Side-chain replacements in a minibinder against a PqqD family protein

The site on this PqqD family protein from Acidobacteriota mixes aromatic and aliphatic side chains with amides, hydroxyls and exposed backbone, spread over strands and helices. A binder has to cover the greasy parts while offering hydrogen bonds to the polar groups it cuts off from water.

The target, possibly one domain of the full protein: MHEPRLVPQKDIVYTDFQGTGGILVDLNTKQYYQLNETGSIIWRSLENGSSVGDIVSEIKRIYEVSDEHAQASVEKLLSTLESKKLLQRSSS

The starting 85-residue minibinder: SKLIFEVFKFINRVYDYLDSQGDKDLAKIPPGKRMKDPKKDPEKNLMEVKIEELEDLAKNPNVPKELRKEAKELAKALKKELKSQ

Modelled complex:
């Protein structure tokens, strides 16, 4: 059984704020969300098709934190983004 | 505008501070804000959303008084810039 991939929802516009983070605009709900630098890295990785495991590895490398800390932070953000309907699960 | 970048960085600093007082999340996403018409006049809409966000922070009791005061002053500055457009 294949695990579903998390991908951006349709019509979510990302705008980069000079590497300090970014902004997500949901054109369907007209909701706006501000991301810090780490959140922006995670979002861009999702746009590029990265797996959750790859994202966690990248966060560990950038911030030099434990596996548990990186995993928890990434999973919490992904859960929040999913609850806001900014992500969808792709079956392949 | 240069002021909107200053506001963006300030808001991230406030939420980084709030998280350091509790959970140490590496990635942060503040509560969402509604844009009136994101496709029409996006700079004006962004300024309006940032003004609302700053005013909410100025009223947030979990935000230290000095940061609440700074949020209020930044909101006033953005309102002034918005009116000059």
């Amino acid at each position: 059984m294949h695990e579903p991939r998390l991908v951006p929802q349709k019509d979510i516009v990302y705008t980069d704020f000079q590497g300090t983070g970014g902004i997500l605009v949901d054109l369907n709900t007209k909701q706006y969300y501000q991301l810090n630098e780490t959140g922006s890295i995670i979002w861009r990785s999702l746009e590029n098709g990265s797996s959750v495991g790859d994202i966690v590895s990248e966060i560990k490398r950038i911030y030099e934190v434990s596996d548990e800390h990186a995993q928890a932070s990434v999973e919490k953000l992904l859960s929040t983004l999913e609850s806001k309907k900014l992500l969808q699960r792709s079956s392949s | 505008s240069k002021l909107i970048f200053e506001v963006f960085k300030f808001i991230n600093r406030v939420y980084d501070y709030l998280d350091s007082q509790g959970d140490k999340d590496l990635a942060k996403i503040p509560p969402g804000k509604r844009m009136k018409d994101p496709k029409k006049d996006p700079e004006k809409n962004l300024m309006e959303v940032k003004i609302e966000e700053l005013e909410d922070l100025a009223k947030n009791p979990n935000v230290p008084k000095e940061l609440r005061k700074e949020a209020k002053e930044l909101a006033k500055a953005l309102k002034k810039e918005l009116k000059s457009q």

Every structure and outcome here is computed, with no assay behind any of them.

At the start, the binder's first helix lies against target F17, I23 and Q34, and its second helix meets target Y32. The long loop between them runs along the target's helices and pairs with a strand. Replacements are always in the binder, and each trial is built on and compared with the template, meaning the best design so far.

Trial 1 combines D16H, G32P and V49S, and owing to these replacements the predicted complex weakens. In the template, binder D16 in the first helix grazes target N36, loop residue G32 skims target Q31 to Y33, and V49 in the second helix rests on target Y32. The variant has no reliable pose. Proline may forbid a backbone shape that glycine allows, but the three effects cannot be separated. The template stays.

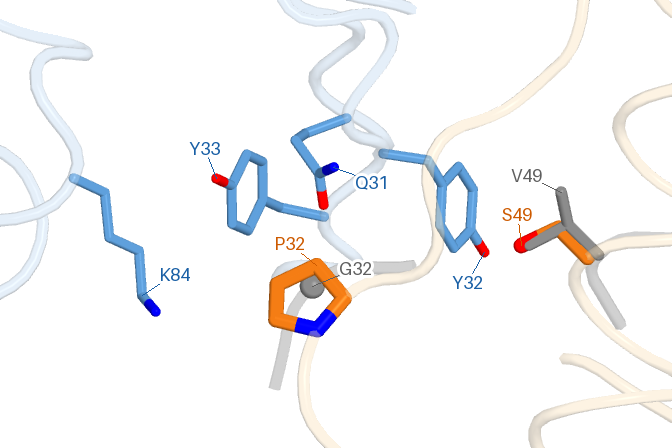
G32P and V49S, laid onto the earlier design's pose near target Q31, Y32, Y33 and K84, with old side chains gray, new ones orange and target residues blue. The close-ups each come from a single predicted structure, whose polar contacts are dashed; the text counts only contacts that most of the models share.

In trial 2 the binder carries F5Y, and it roughly matches the template in predicted binding. Binder F5, in the first helix, lies against target F17 and Q18. Tyrosine keeps the ring and adds a hydroxyl, which could explain the tolerance, although the variant's pose is too uncertain to read contacts from. The replacement is not kept.

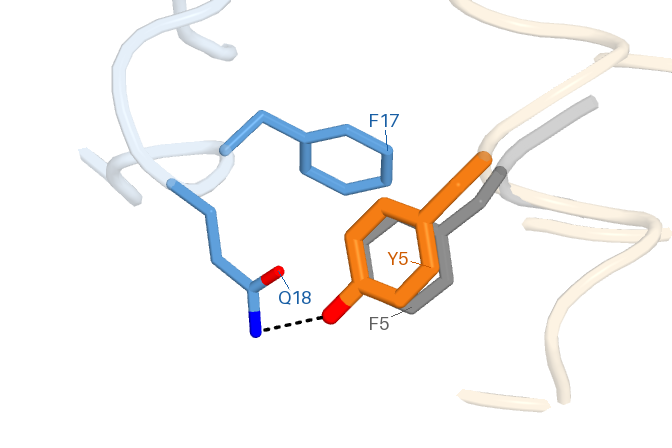
F5Y beside target F17 and Q18.

Here's what K33R and V49A do in trial 3: they raise predicted affinity. Binder R33, in the loop, keeps the backbone hydrogen bond to target Y32 and now also packs against that residue, while the smaller A49 still reaches it. Target Y32 gains a hydrogen bond from binder E53, losing one from K50 and its contact with L46. Arginine's flat end and a less bulky helix may both suit the ring, but neither is tested alone. Both enter the template.

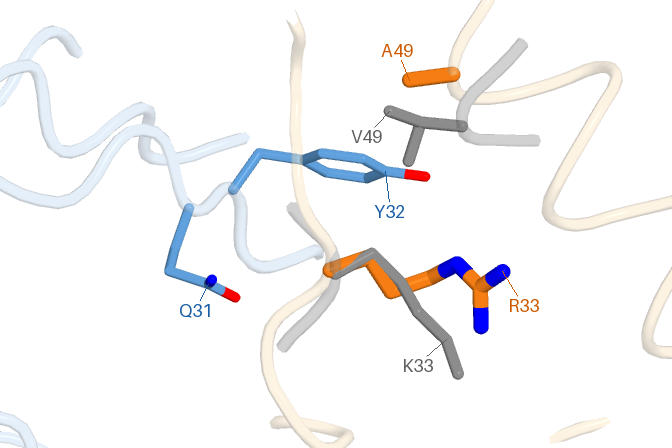
K33R and V49A beside target Q31 and Y32.

Trial 4 makes two replacements, F5L and K28N, and the predicted outcome for binding is an improvement. Binder L5 contacts target F17 and Q18 as phenylalanine does, so a ring appears unnecessary there. In the loop, K28 packs against target N36 and forms a backbone hydrogen bond with it, whereas N28 only brushes it. The contacts do not explain the gain. Both replacements carry forward.

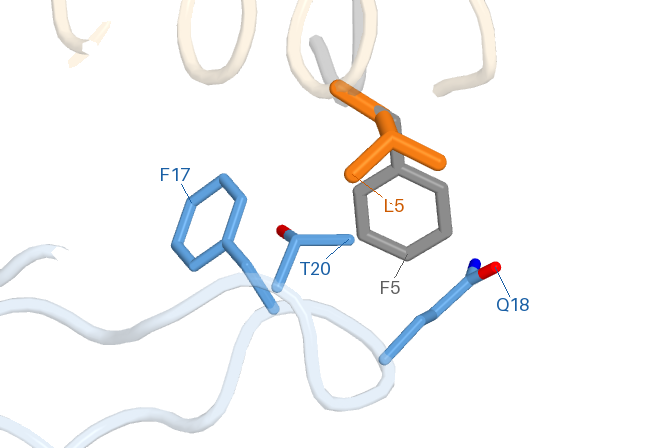
F5L beside target F17, Q18 and T20.

Benchmarked against the template, the L5T and P30T variant of trial 5 ranks far lower for predicted binding. Threonine offers target F17 less hydrophobic surface than leucine and is less comfortable in a helix. Binder P30 hardly touches target Q34, but it may stiffen the loop. With no dependable pose for the variant, either explanation remains a guess. Both replacements are dropped.

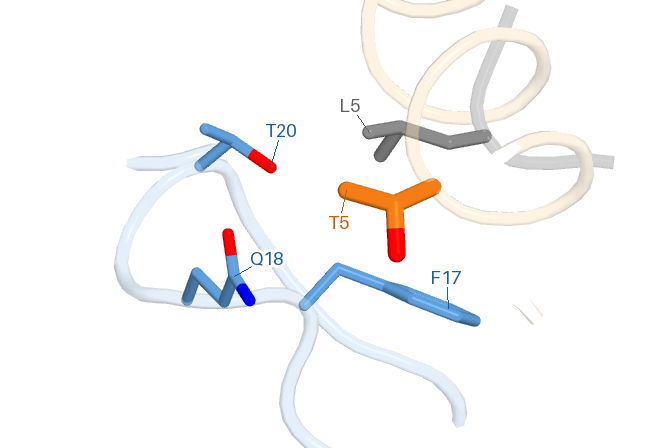
L5T beside target F17, Q18 and T20.

Trial 6 puts A49Y and E53N into the second helix, and owing to this pair the modelled complex weakens greatly. In the template both positions meet target Y32, A49 by packing and E53 by a hydrogen bond. Tyrosine might crowd the ring, and the shorter, neutral asparagine might miss its hydroxyl, but no trustworthy pose is available to check. The template is unchanged.

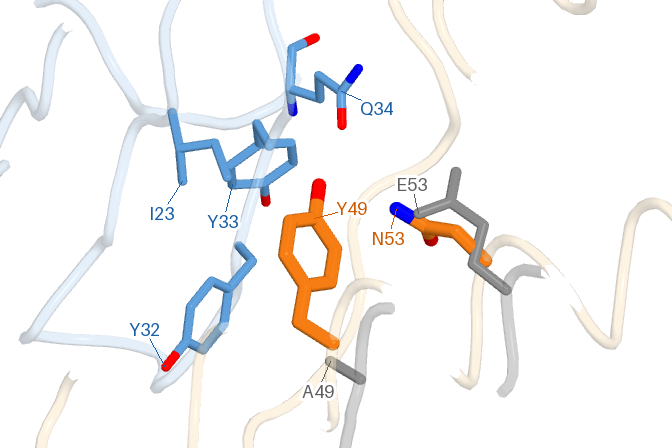
A49Y and E53N near target I23, Y32, Y33 and Q34.

Trial 7 presents the binder carrying K50Y, which outperforms the template in predicted binding. Lysine and tyrosine at this second-helix position make the same kinds of contact, packing against target Y32 and hydrogen bonding to target Q34. A plausible reading is that a rigid ring tipped with a hydroxyl does both jobs better than a flexible chain, without taking a charge out of water. Y50 joins the template.

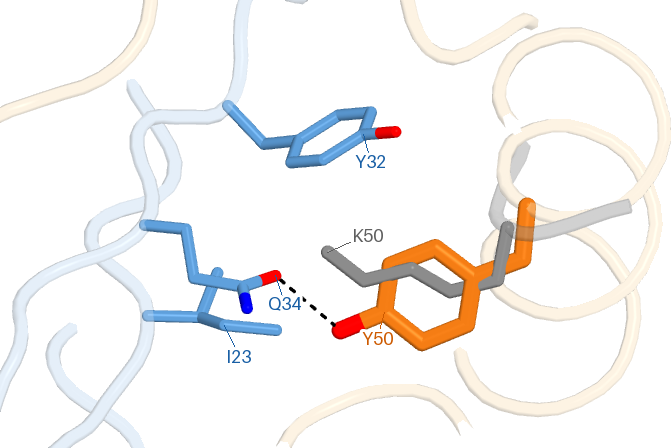
K50Y among target I23, Y32 and Q34.

Here's what I4L, E6K and K39E do in trial 8: they increase computed affinity. In the first helix, binder L4 only grazes target F17, where I4 packs against it, and position 6 has no steady target contact either way. Loop position 39 rests on target L27 before and after. The contacts offer no clear reason, though the redistributed charge or leucine's liking for helices could contribute. All three are kept.

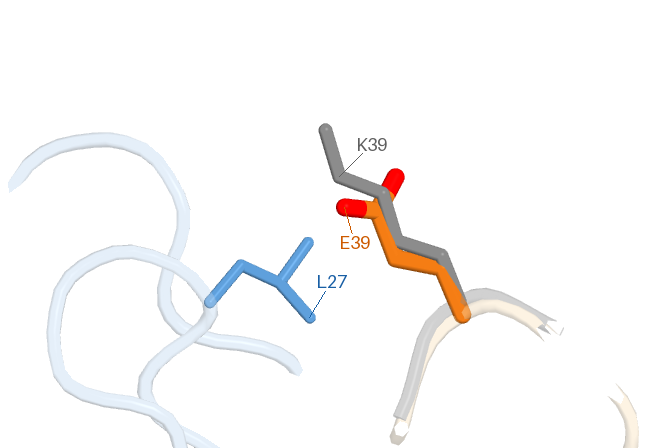
K39E beside target L27.

Trial 9 changes the loop with I29N and P30F, and the predicted outcome is a steep decline in binding. Binder I29 sits against target L35, L77 and T80, while N29 reaches only L77. Binder F30 gains packing and a backbone hydrogen bond with target Q34, yet those additions do not rescue the pair. Placing an amide on a largely hydrophobic patch is a likely cost, and losing the proline may be another. Neither is retained.

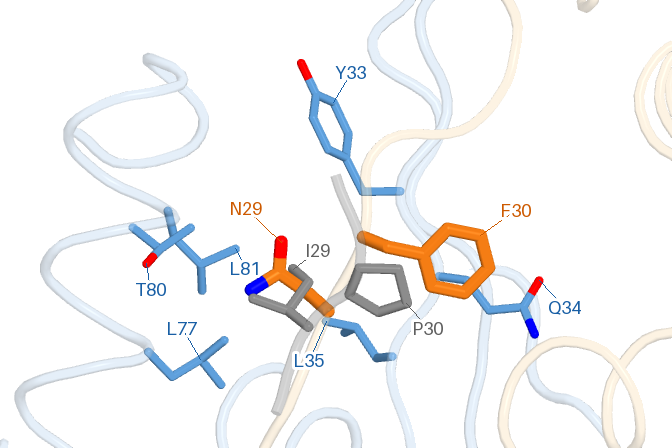
I29N and P30F near target Y33, Q34, L35, L77, T80 and L81.

Compared with the template, the K24S and P31G variant of trial 10 ranks much lower for predicted binding. Binder K24 makes a backbone hydrogen bond with target H69, which S24 scarcely touches. Further along the loop, P31 has no steady target contact, and G31 merely brushes target Y33. Either the missing bond or a floppier loop could be responsible. The template stands.

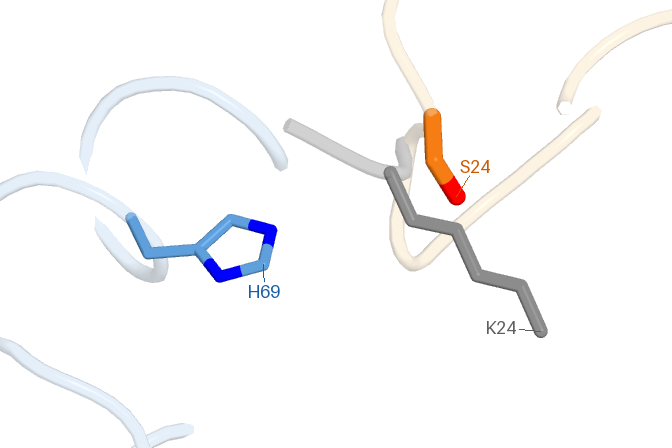
K24S beside target H69.

Owing to L26S in trial 11, the predicted complex weakens sharply. Binder L26 nestles against target V65, H69 and S73, with backbone hydrogen bonds to target N36, T38 and S73. Serine keeps only the bond to N36. Binder K24 also loses its bond to target H69, and binder D25 its salt bridge to target K76. The leucine side chain therefore seems to anchor this stretch of loop, holding its polar groups in register. L26 stays.

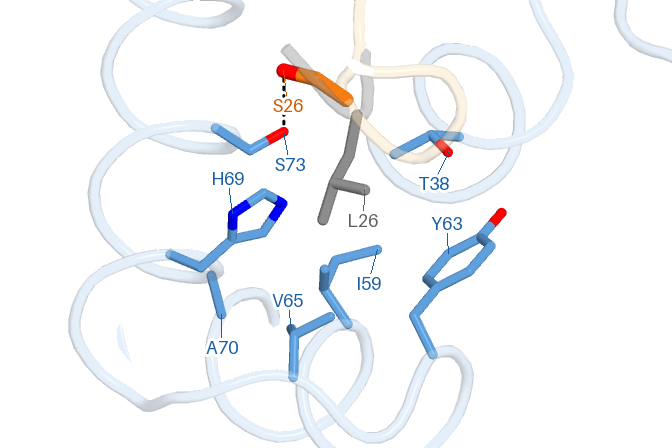
L26S among target T38, I59, Y63, V65, H69, A70 and S73.

In trial 12 the binder carries R34E and is about level with the template in modelled binding. Binder R34, in the loop, only skims target T29 through Y32, and glutamate likewise skims K30 through Y32. Tolerating a full charge reversal suggests that this side chain contributes little to the interface. The template keeps arginine.

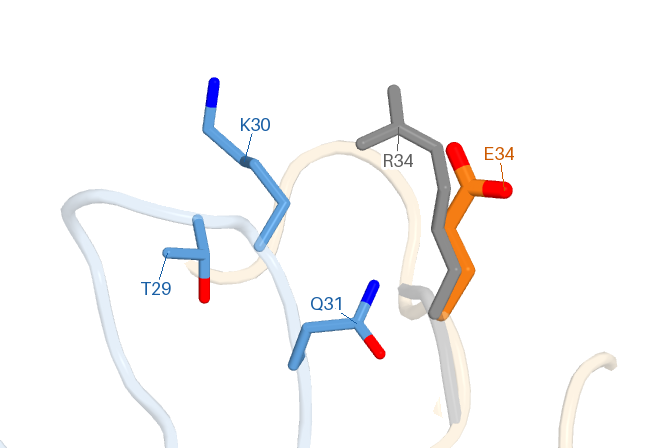
R34E near target T29, K30 and Q31.

Here's what P31G alone does in trial 13: it lowers predicted affinity by a wide margin. Binder P31 has no steady target contact to lose, and glycine just grazes target Y32 and Y33, so direct contacts explain little. Proline probably helps preshape the loop, whereas glycine allows many competing conformations. This replacement could account for the loss in trial 10 by itself, leaving the effect of K24S unknown. P31 is retained.

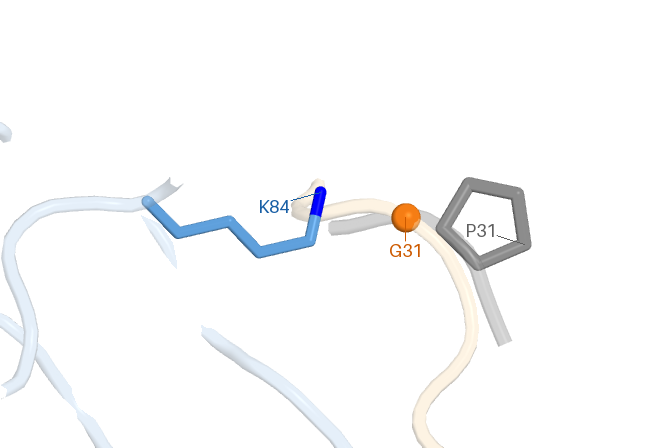
P31G near target K84.

Trial 14 introduces N12H and A27G, and the computed outcome for binding is a large decline. In the first helix, H12 preserves asparagine's hydrogen bond to target Q34 and adds contact with target L35. In the loop, A27 fits against target T38 and L77, which G27 hardly reaches, and binder L26 loses its backbone bond to target S73. Removing the methyl and loosening the loop looks costly, though histidine may share the blame. Both are discarded.

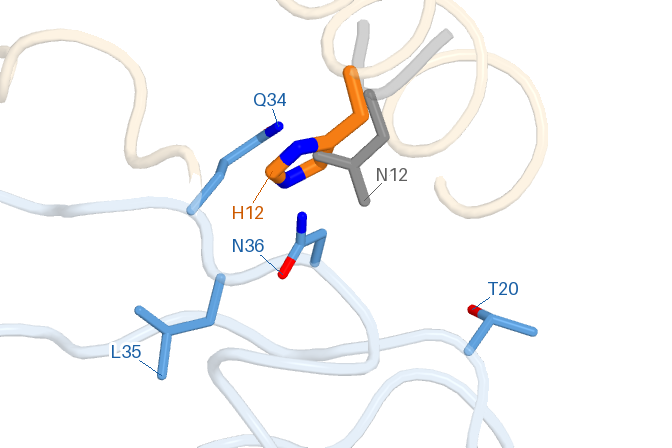
N12H near target T20, Q34, L35 and N36.

Set against the template, the D41N variant of trial 15 ranks about equally for predicted binding. Neither aspartate nor asparagine at this loop position makes a lasting target contact, so removing the charge while keeping the shape apparently matters little. The template keeps D41.

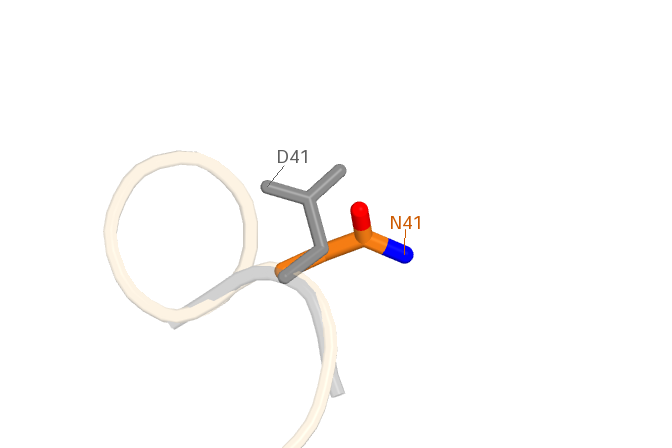
D41N, with no target residue close enough to be drawn.

Owing to R33Y in trial 16, the modelled complex becomes much weaker. Like arginine, tyrosine packs against target Y32 and keeps the backbone hydrogen bond to it, and some packing even appears elsewhere. The contacts do not account for the drop, although arginine's charge or flexibility may matter. R33 remains.

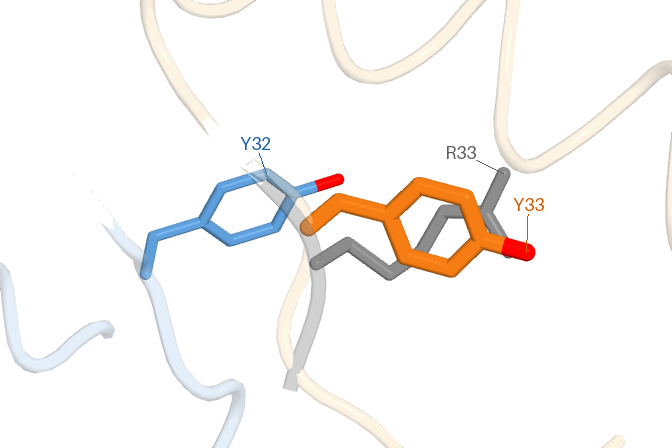
R33Y beside target Y32.

Trial 17 has the binder carrying G32S and Y50F, and it falls far short of the template in predicted binding. Where G32 only skims the strand, S32 hydrogen bonds to target Q31 and contacts target Y33. Binder F50 lies against target I23 and Y32 but lacks tyrosine's bond to target Q34, and binder E53 loses its bond to target Y32. The missing hydroxyl is one suspect, and a loop shape that needs glycine is another. Neither replacement is adopted.

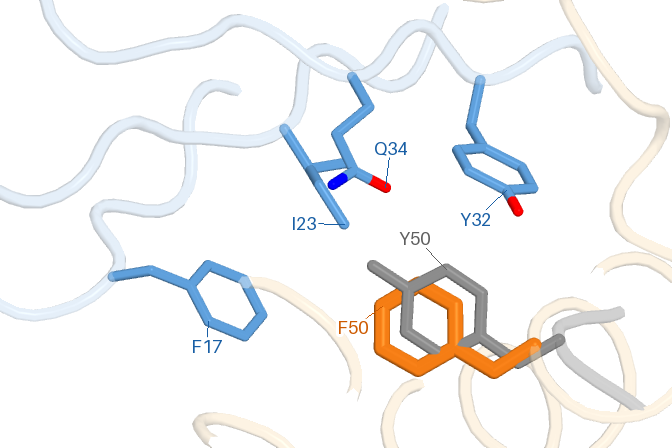
Y50F near target F17, I23, Y32 and Q34.

Here's what N45A does in trial 18: it leaves predicted affinity essentially unchanged. This second-helix position has no steady target contact as asparagine or alanine, and the shifts in packing elsewhere appear to have little net effect. It is not carried forward.

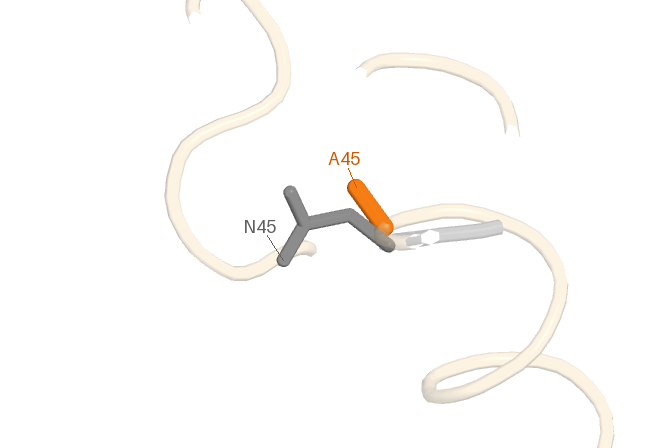
N45A, with no target residue near enough to be drawn.

The best design overall is the template from trial 8, which ranks far above the start for predicted binding and has a confidently modelled interface. It carries I4L, F5L, E6K, K28N, K33R, K39E, V49A and K50Y.

Its sequence: SKLLLKVFKFINRVYDYLDSQGDKDLANIPPGRRMKDPEKDPEKNLMEAYIEELEDLAKNPNVPKELRKEAKELAKALKKELKSQ

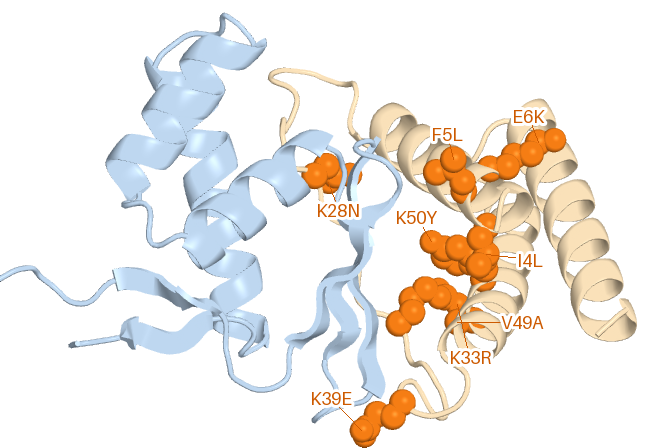
The whole final complex, with the target pale blue, the binder pale orange and side chains that differ from the start as orange spheres.

Against the target's helices, the predictions favor a well-shaped loop with hydrophobic anchors. The clearest cases, each tested alone, are binder L26 against target V65, H69 and S73, and binder P31, which probably works through loop shape. Binder A27 and I29 appear to need nonpolar side chains against target L77 and its neighbors, though that evidence comes from paired replacements.

Around target Y32 and Q34, the predictions favor tyrosine at binder position 50, offering both a ring and a hydrogen bond, and arginine over tyrosine at 33. More tentatively, they favor a small residue at 49 and glutamate at 53. Leucine at binder position 5 suffices against target F17. Binder F8, M35 and P38 also pack against the strands in the model, but are never varied, while positions 34, 41 and 45 tolerate the replacements tried.

The predictions argue against making the loop's anchors small or polar, introducing glycine into that loop and, less certainly, replacing binder P30 or G32. They also caution against trusting a new contact on sight, since several variants gain one and still rank far lower for predicted binding.